A phenylalanine on an exposed strand marked the centre of the site studied here. The target was a BACON domain-containing protein, and its partner was a 66-residue minibinder. Nothing was measured experimentally; all structures and binding effects were computational predictions.

Target sequence: MMKNMYRNDEALTIRLKMPGTGKTVTSAPIHIGQKGGIDSAVISLKHEELPALAAGKTMTLTVESSEDGDAWTELDSPKLVATGGESNGSGSGEVFMRVPLEAGPWLRLKIAAETSAGDSTAQEAVLAVKV

Starting binder sequence: SSYSPAFRREIAKLLPKIREQSDLSDAEIDRIEYRVEGNYLVGEVNVGKKRRRFADYLKHPVDPYQ

Predicted structure:
Amino acid sequence: MMKNMYRNDEALTIRLKMPGTGKTVTSAPIHIGQKGGIDSAVISLKHEELPALAAGKTMTLTVESSEDGDAWTELDSPKLVATGGESNGSGSGEVFMRVPLEAGPWLRLKIAAETSAGDSTAQEAVLAVKV
Amino acid sequence: SSYSPAFRREIAKLLPKIREQSDLSDAEIDRIEYRVEGNYLVGEVNVGKKRRRFADYLKHPVDPYQ
């Protein structure tokens, strides 16, 4: 069995540019199905290398969930935090995690940049559901 | 440090998923460090400059070092 046999559906994949310093951005929503029918779903959350991320400053990537596509809450799940190294910059990061049972049928990616974090707006993060 | 037997059983459930979802070598898999974060078992390893994390939901509390 080939490792990449399970491919992400493009409707279940969203790309989002990293925000400017001190800003928070959210992606378009992804509809992943009815609550209860998603208990086997897997989230893949990734960010590119962030060479301009200032030393000691963070980019925090979280997944938000919604029951109706309008009101959003953060999932109580592992976050992906990039922190600038002593010589500036962060390597790439990723997390694969199962969707929590309490998740609603809508997911979106939220990215928050600490103030003075440097300019990482040339890079992206990706939220994908299923694989 | 030494993981509890219950925690090792949960790790054993996660390992096949790690192998399915990644191209990590056996040596890299042996370097994965595990912990509990909230209601998740989390495995983490650095490969060069890339931070790789794998997480699965714990259905019941597990003491990693008991």
């Amino acid at each position: 069995m080939m490792k990449n046999m399970y491919r992400n559906d493009e409707a279940l994949t969203i790309r989002l540019k990293m925000p400017g310093t001190g800003k928070t951005v959210t992606s378009a929503p992804i509809h992943i199905g009815q609550k209860g029918g998603i208990d086997s779903a897997v989230i893949s959350l990734k960010h590119e290398e962030l060479p301009a991320l200032a030393a000691g400053k963070t980019m925090t990537l979280t997944v938000e969930s919604s029951e109706d596509g309008d009101a959003w809450t953060e999932l109580d799940s592992p976050k992906l935090v990039a922190t600038g190294g002593e010589s500036n910059g962060s390597g790439s990061g990723e997390v694969f995690m199962r969707v929590p049972l309490e998740a609603g049928p809508w997911l979106r990616l939220k990215i928050a940049a600490e103030t003075s974090a440097g300019d990482s707006t040339a890079q992206e993060a990706v939220l994908a559901v299923k694989v | 440090s030494s993981y509890s037997p219950a925690f090792r059983r949960e790790i054993a459930k996660l390992l096949p998923k790690i192998r399915e979802q990644s191209d990590l070598s056996d040596a890299e898999i042996d370097r994965i460090e595990y912990r509990v974060e909230g209601n998740y078992l989390v495995g983490e390893v650095n490969v060069g400059k890339k931070r790789r994390r794998f997480a699965d939901y714990l259905k019941h509390p597990v003491d990693p070092y008991q």

That phenylalanine, target F96, lay against binder Q21 and F54. The binder's third strand ran alongside it, with R51, R53 and A55 forming backbone hydrogen bonds to target S92, E94, F96 and R98. Each mutant was compared with the parent sequence, meaning the best design at that point.

Binder Y40, on the second strand, rested against target S77, P78 and P100 and hydrogen-bonded to the backbone of R98. In our computational screen, Y40E was predicted to weaken binding greatly. No reliable bound arrangement emerged, probably because a charged carboxylate could not replace an aromatic ring against the prolines.

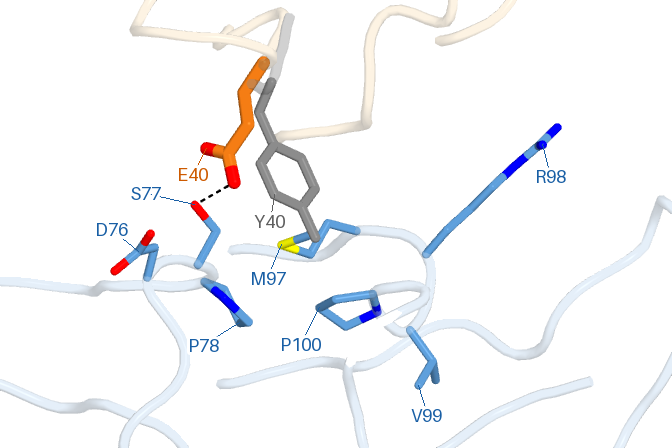
Y40E, with the old side chain in gray, the new one in orange, and target residues including S77, P78, R98 and P100 in blue. Only one of the repeated predictions is pictured each time, with dashes for its possible hydrogen bonds; some don't hold up in repeat predictions, and the text doesn't count them.

The mutation Q21F replaced a helix glutamine that leaned on target F96. On this prediction, it would make binding about as strong as before. The new ring reached target V42 and K130 as well as F96, but the wider contact brought no evident benefit.

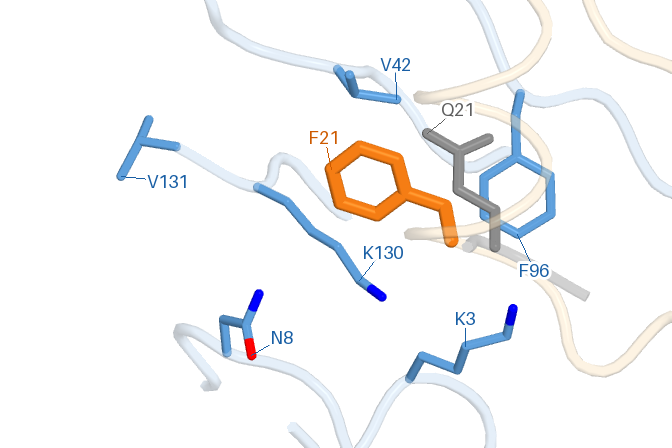
Q21F beside target V42, F96 and K130.

Binder E20, next along the helix, only grazed target K3 and Y6. E20V likely left complex formation essentially unaffected. The valine made no lasting contact with the target, consistent with a peripheral position.

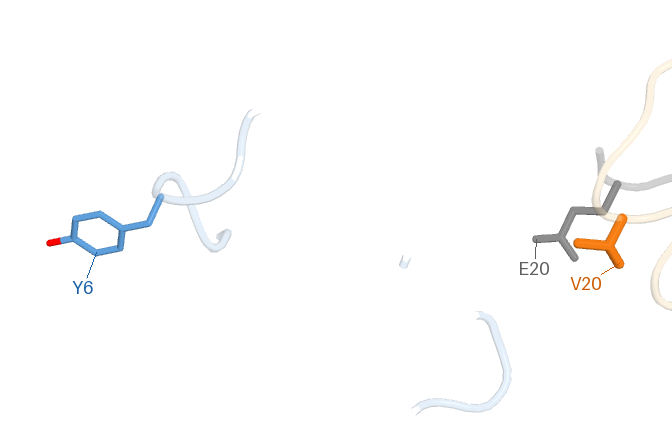
E20V with target Y6.

On the third strand, binder R52 lay against target E94 and formed a salt bridge with it. R52L was predicted to strengthen binding greatly, and this mutant became the parent sequence. The leucine only brushed E94, while binder K50 shifted its packing from E94 to target S92 and binder Y57 met target L101. These contacts did not readily explain so large a gain. Perhaps the arginine was redundant, since K50 also paired with E94, and leucine eased the crowding of positive charges along the strand.

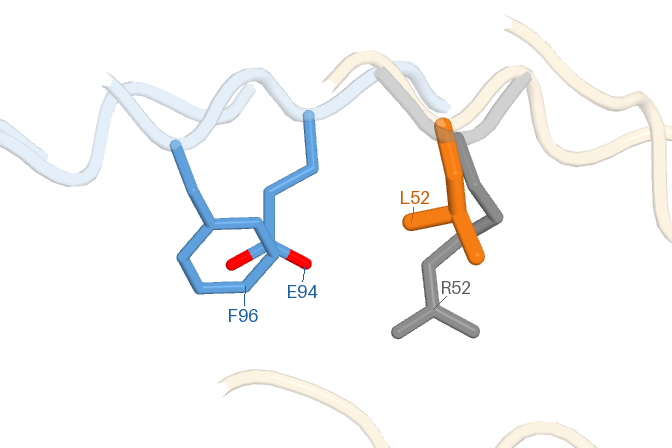
R52L beside target E94 and F96.

Binder R53 paired through its backbone with target E94 and F96, touched V95, and hydrogen-bonded to the backbone of K79. By the calculation, R53L would make binding stronger, so it joined R52L in the parent sequence. Leucine gave up the K79 bond but kept the strand pairing and the V95 contact, and binder N39 gained a hydrogen bond to target D76. A nonpolar side chain was plausibly a better neighbour for the valine.

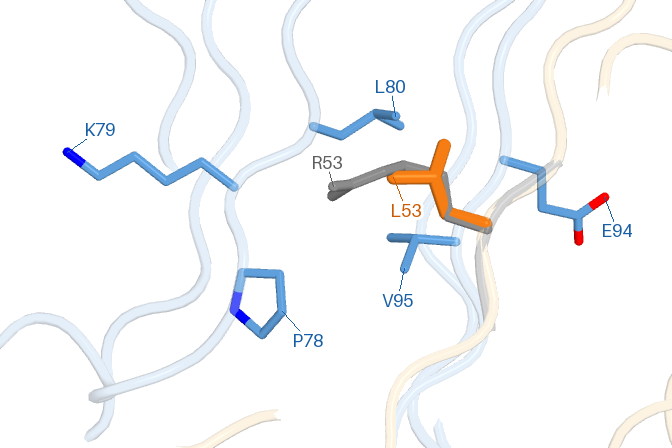
R53L among target K79, L80, E94 and V95.

Binder D56 lay against target R98 and formed a salt bridge with it. D56W likely disfavored complex formation. Tryptophan still touched the arginine, but the charge pair disappeared, as did the hydrogen bonds from binder Y40 and A55 to the R98 backbone. The aspartate may have helped to hold this end of the strand in place.

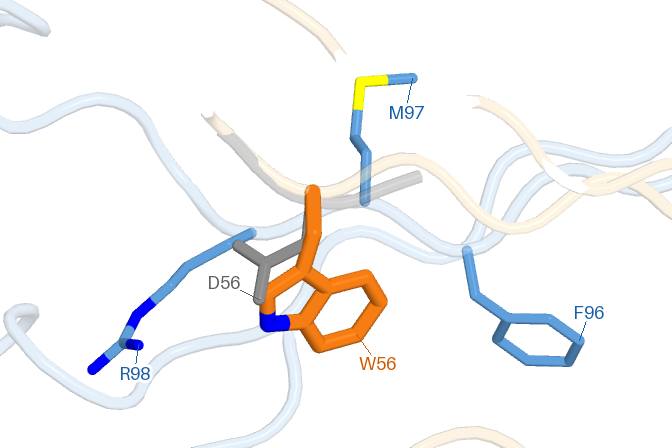
D56W beside target F96, M97 and R98.

Binder A55 sat against target P78 and M97, its backbone bonded to F96 and R98. In the screen, A55Y was predicted to leave binding about unchanged. Tyrosine additionally reached target S77, V95 and the K79 backbone, but the backbone bond to R98 was lost, and binder Y40 let go of P78 and R98. Gains and losses apparently cancelled.

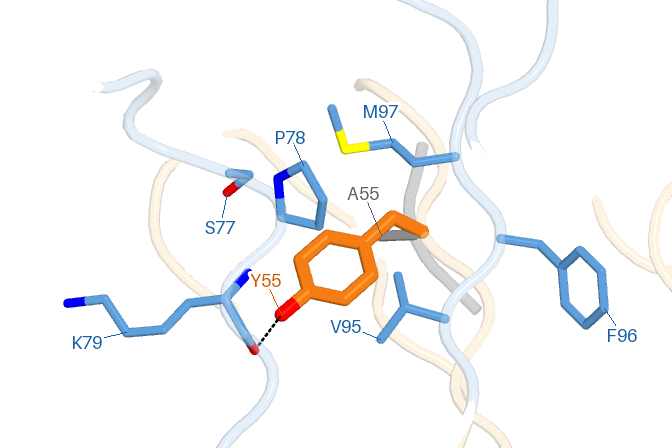
A55Y among target S77, P78, K79, V95 and M97.

Y65, in a loop near the binder's C terminus, had no persistent partner on the target. On this prediction, Y65F would make binding scarcely different. Phenylalanine also stayed clear of the target, suggesting that the hydroxyl had no role in recognition.

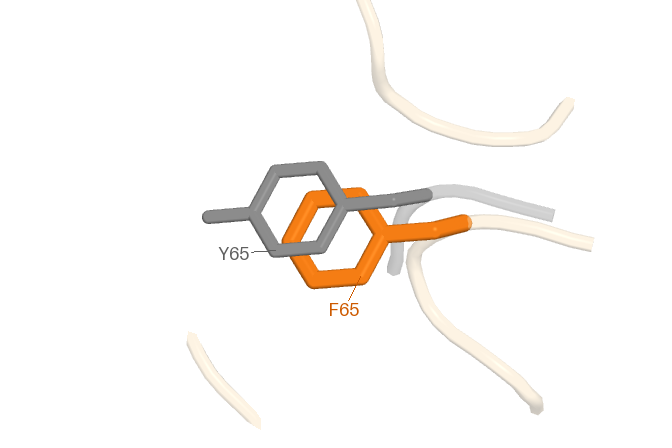
Y65F, with no target residue near enough to be drawn.

The binder loop residue K49 skimmed target E49, G91 and S92. K49I likely disfavored complex formation. Isoleucine settled more closely on E49 and G91, while binder D56 lost its packing against target R98. A branched hydrocarbon may have been a poor match for this polar rim and its glutamate.

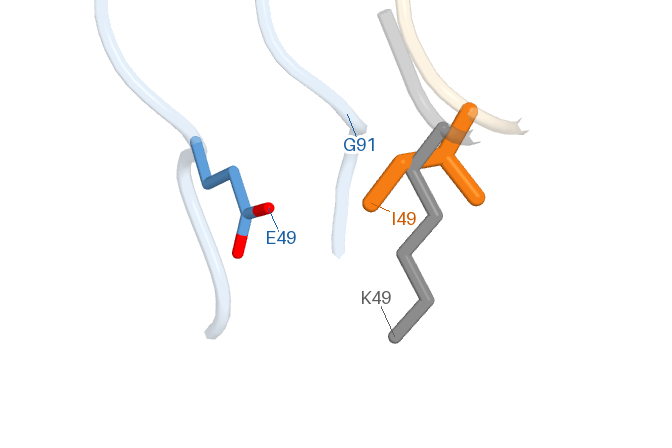
Binder K49I beside target E49 and G91.

Binder F54 met target F96 in a contact between aromatic residues. F54L was predicted to weaken binding. Leucine made only glancing contact with F96 and target M2, and binder A55 lost touch with target P78. New contacts elsewhere, including binder V42 against P78, apparently did not compensate for the missing ring.

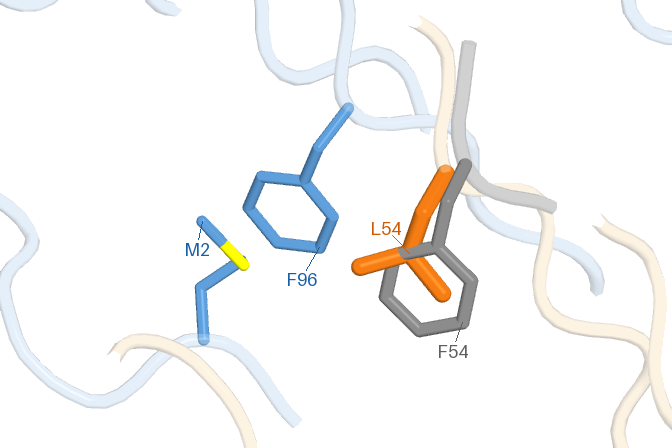
F54L with target M2 and F96.

Binder L53 touched target V95 while its backbone paired with E94 and F96. As modelled, L53Y would make binding weaker. Tyrosine preserved these interactions and added target L80, so the contacts alone did not explain the loss. Its bulk or its hydroxyl may have fitted poorly between the aliphatic side chains.

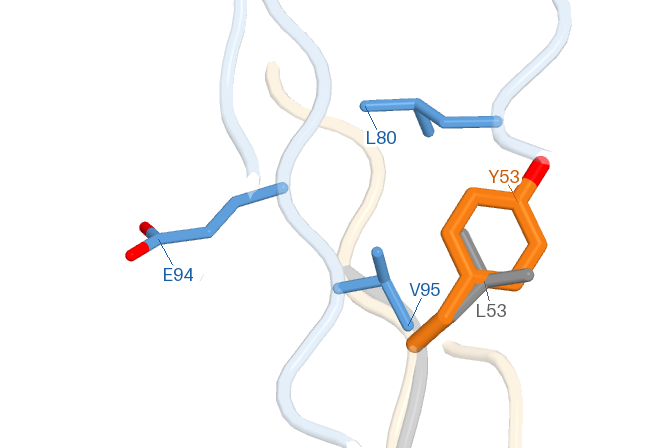
L53Y beside target L80, E94 and V95.

L53N exchanged the same leucine beside target V95 for an amide of similar size. The mutation likely worked against complex formation. Asparagine retained both the backbone pairing and the V95 contact, which pointed to polarity as the cause: an amide gives up water to lie against a valine and receives little in return.

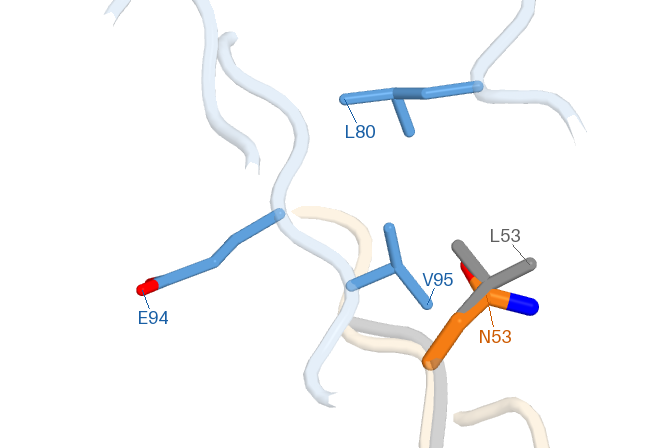
L53N with target L80, E94 and V95.

K49Q removed the charge from the binder lysine that lightly touched target E49, G91 and S92. In our screen, it was predicted to leave binding much the same. Glutamine remained in loose contact with G91 and S92. Taken with the isoleucine mutant, this suggested that a flexible polar side chain sufficed here, charged or not.

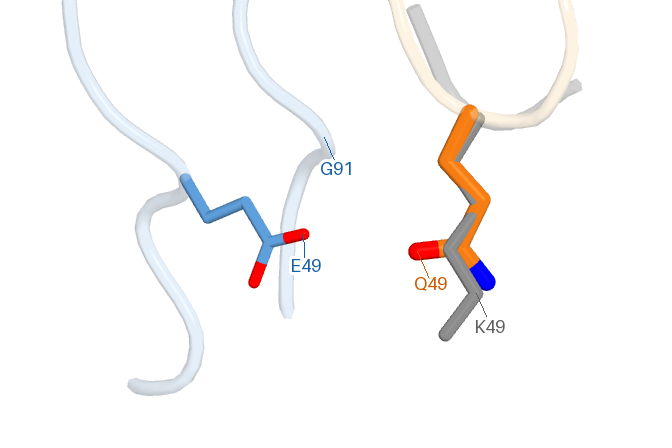
Binder K49Q with target E49 and G91.

A55V introduced a branched side chain where the binder's alanine met target P78 and M97. On this prediction, binding would be about the same. Valine added contact with target V95 but, like tyrosine, cost the hydrogen bonds from binder positions 40 and 55 to the R98 backbone. Extra packing again seemed to be offset by lost bonding.

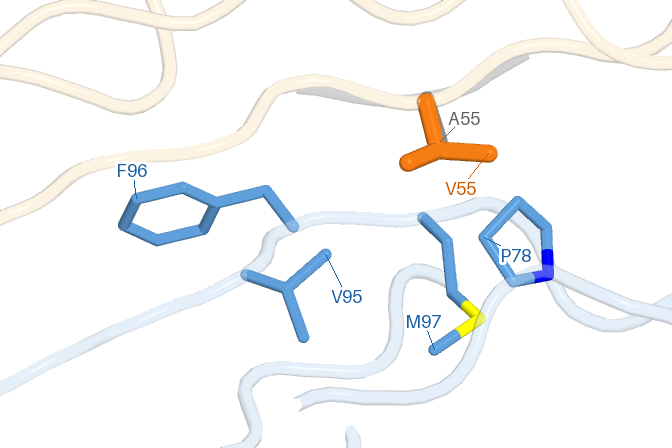
A55V among target P78, V95, F96 and M97.

F54V shortened the binder side chain that lay on target F96. It likely disfavored complex formation. Valine scarcely reached F96, and binder V42 took the place of A55 against target P78. With both leucine and valine falling short, this position appeared to need the reach or flat face of a ring.

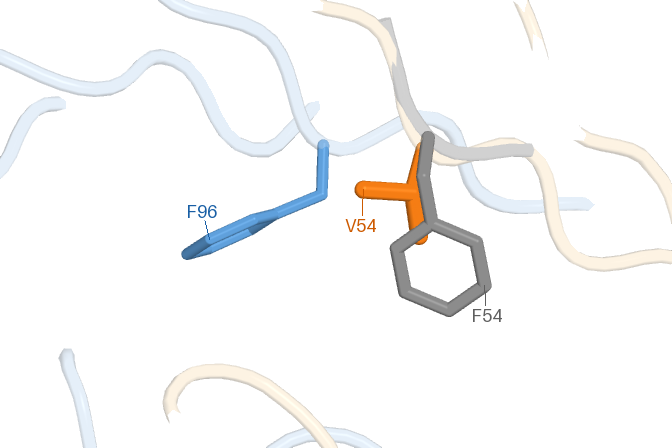
F54V beside target F96.

L53D placed a carboxylate where the binder's leucine touched target V95 and paired with E94 and F96. It was predicted to weaken binding severely, and the binder could no longer be placed with confidence. Burying a charge beside valine, with acidic E94 nearby, probably cost more than burying the neutral amide of asparagine.

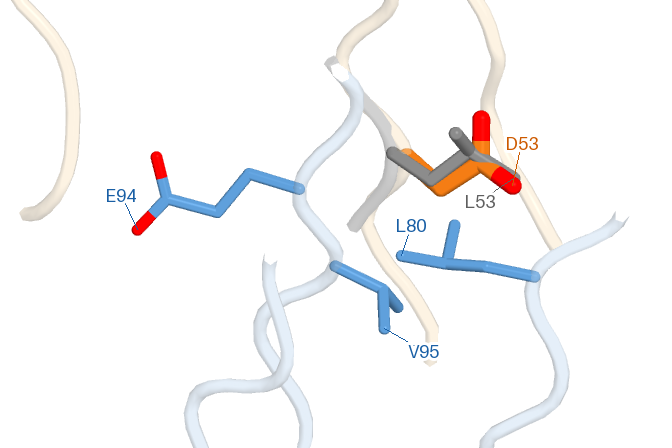
L53D near target L80, E94 and V95.

On the binder's helix, K17 held its positive charge close to that of target R98. By the calculation, K17F would make binding stronger, and it was carried into the parent sequence. The ring lay against target V42, F96, M97 and R98. Relief of repulsion and new nonpolar packing could both have contributed, and this mutant did not separate them.

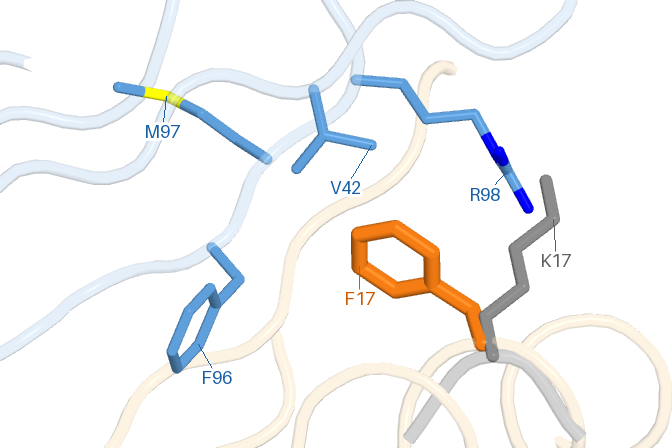
K17F among target V42, F96, M97 and R98.

A55G removed the binder methyl group that touched target P78 and M97. It likely had little effect on complex formation, and alanine was retained. Glycine lost that packing but kept the backbone bonds to F96 and R98, while contacts appeared elsewhere, including binder Y40 against target D76. Side-chain size seemed to matter little at this position.

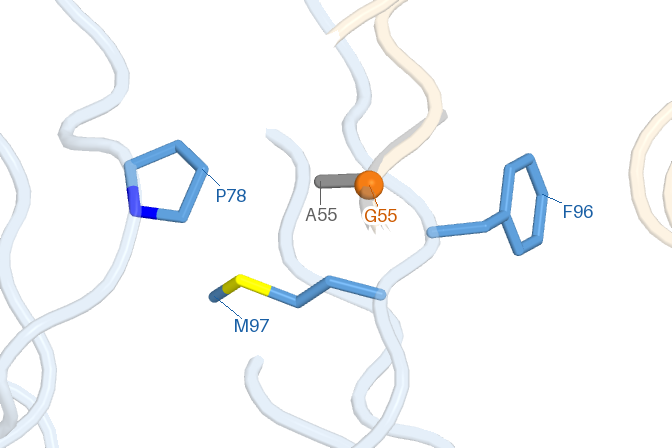
A55G beside target P78, F96 and M97.

Binder E37, on the first strand, rested against target P78. E37Y was predicted to leave binding essentially unchanged and was not kept. Tyrosine covered S77 as well as P78, and binder Y57 bonded to the backbone of target L101, but binder N39 lost its bond to target D76. The exchange appeared roughly even.

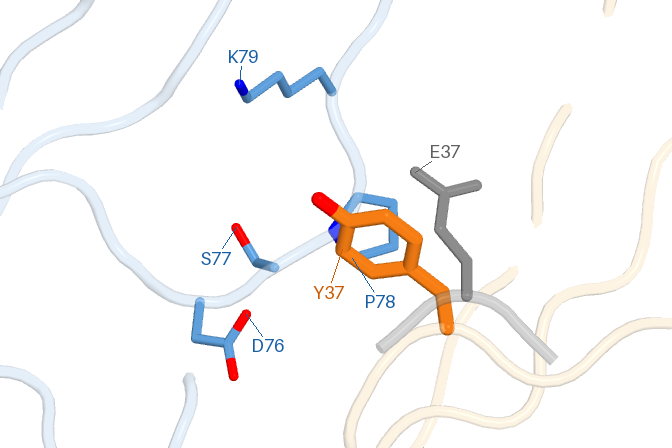
E37Y near target D76, S77, P78 and K79.

The best design of the series carried K17F, R52L and R53L. Its interface was modelled with confidence, and its predicted binding was far stronger than that of the starting binder.

Final binder sequence: SSYSPAFRREIAKLLPFIREQSDLSDAEIDRIEYRVEGNYLVGEVNVGKKRLLFADYLKHPVDPYQ

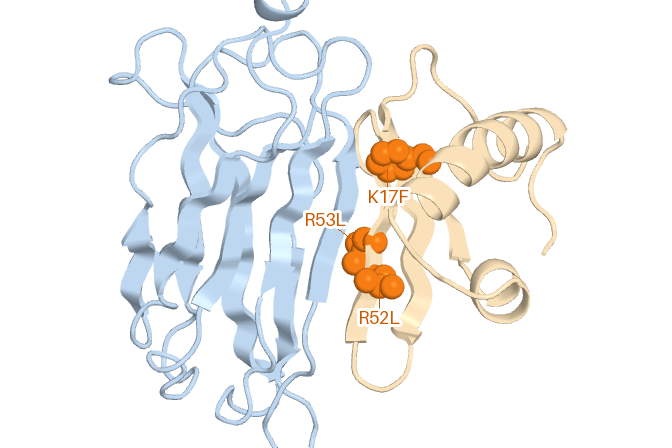
The final complex, with the target in pale blue, the binder in pale orange, and the side chains from K17F, R52L and R53L as orange spheres.

Overall, the predictions favored a binder strand paired through positions 51, 53 and 55 with the target backbone from S92 to R98, flanked by aromatic side chains. Binder F54 and F17 covered target F96, while Y40 lay on S77 and P78. Leucine was preferred to arginine at binder position 52, and to every alternative tried at position 53, beside target V95. Charge appeared useful where binder D56 met target R98, and a flexible polar residue suited binder position 49.

The predictions argued against acids at binder positions 40 and 53, polar or bulkier replacements for L53, smaller aliphatic residues at 54, tryptophan at 56, isoleucine at 49, and a lysine at 17 facing target R98. Binder positions 20, 21, 37, 55 and 65 tolerated the mutations tried without clear gain. A larger contact surface alone did not ensure stronger predicted binding, which seemed to depend more on matching each side chain to the chemistry of its neighbours on the target.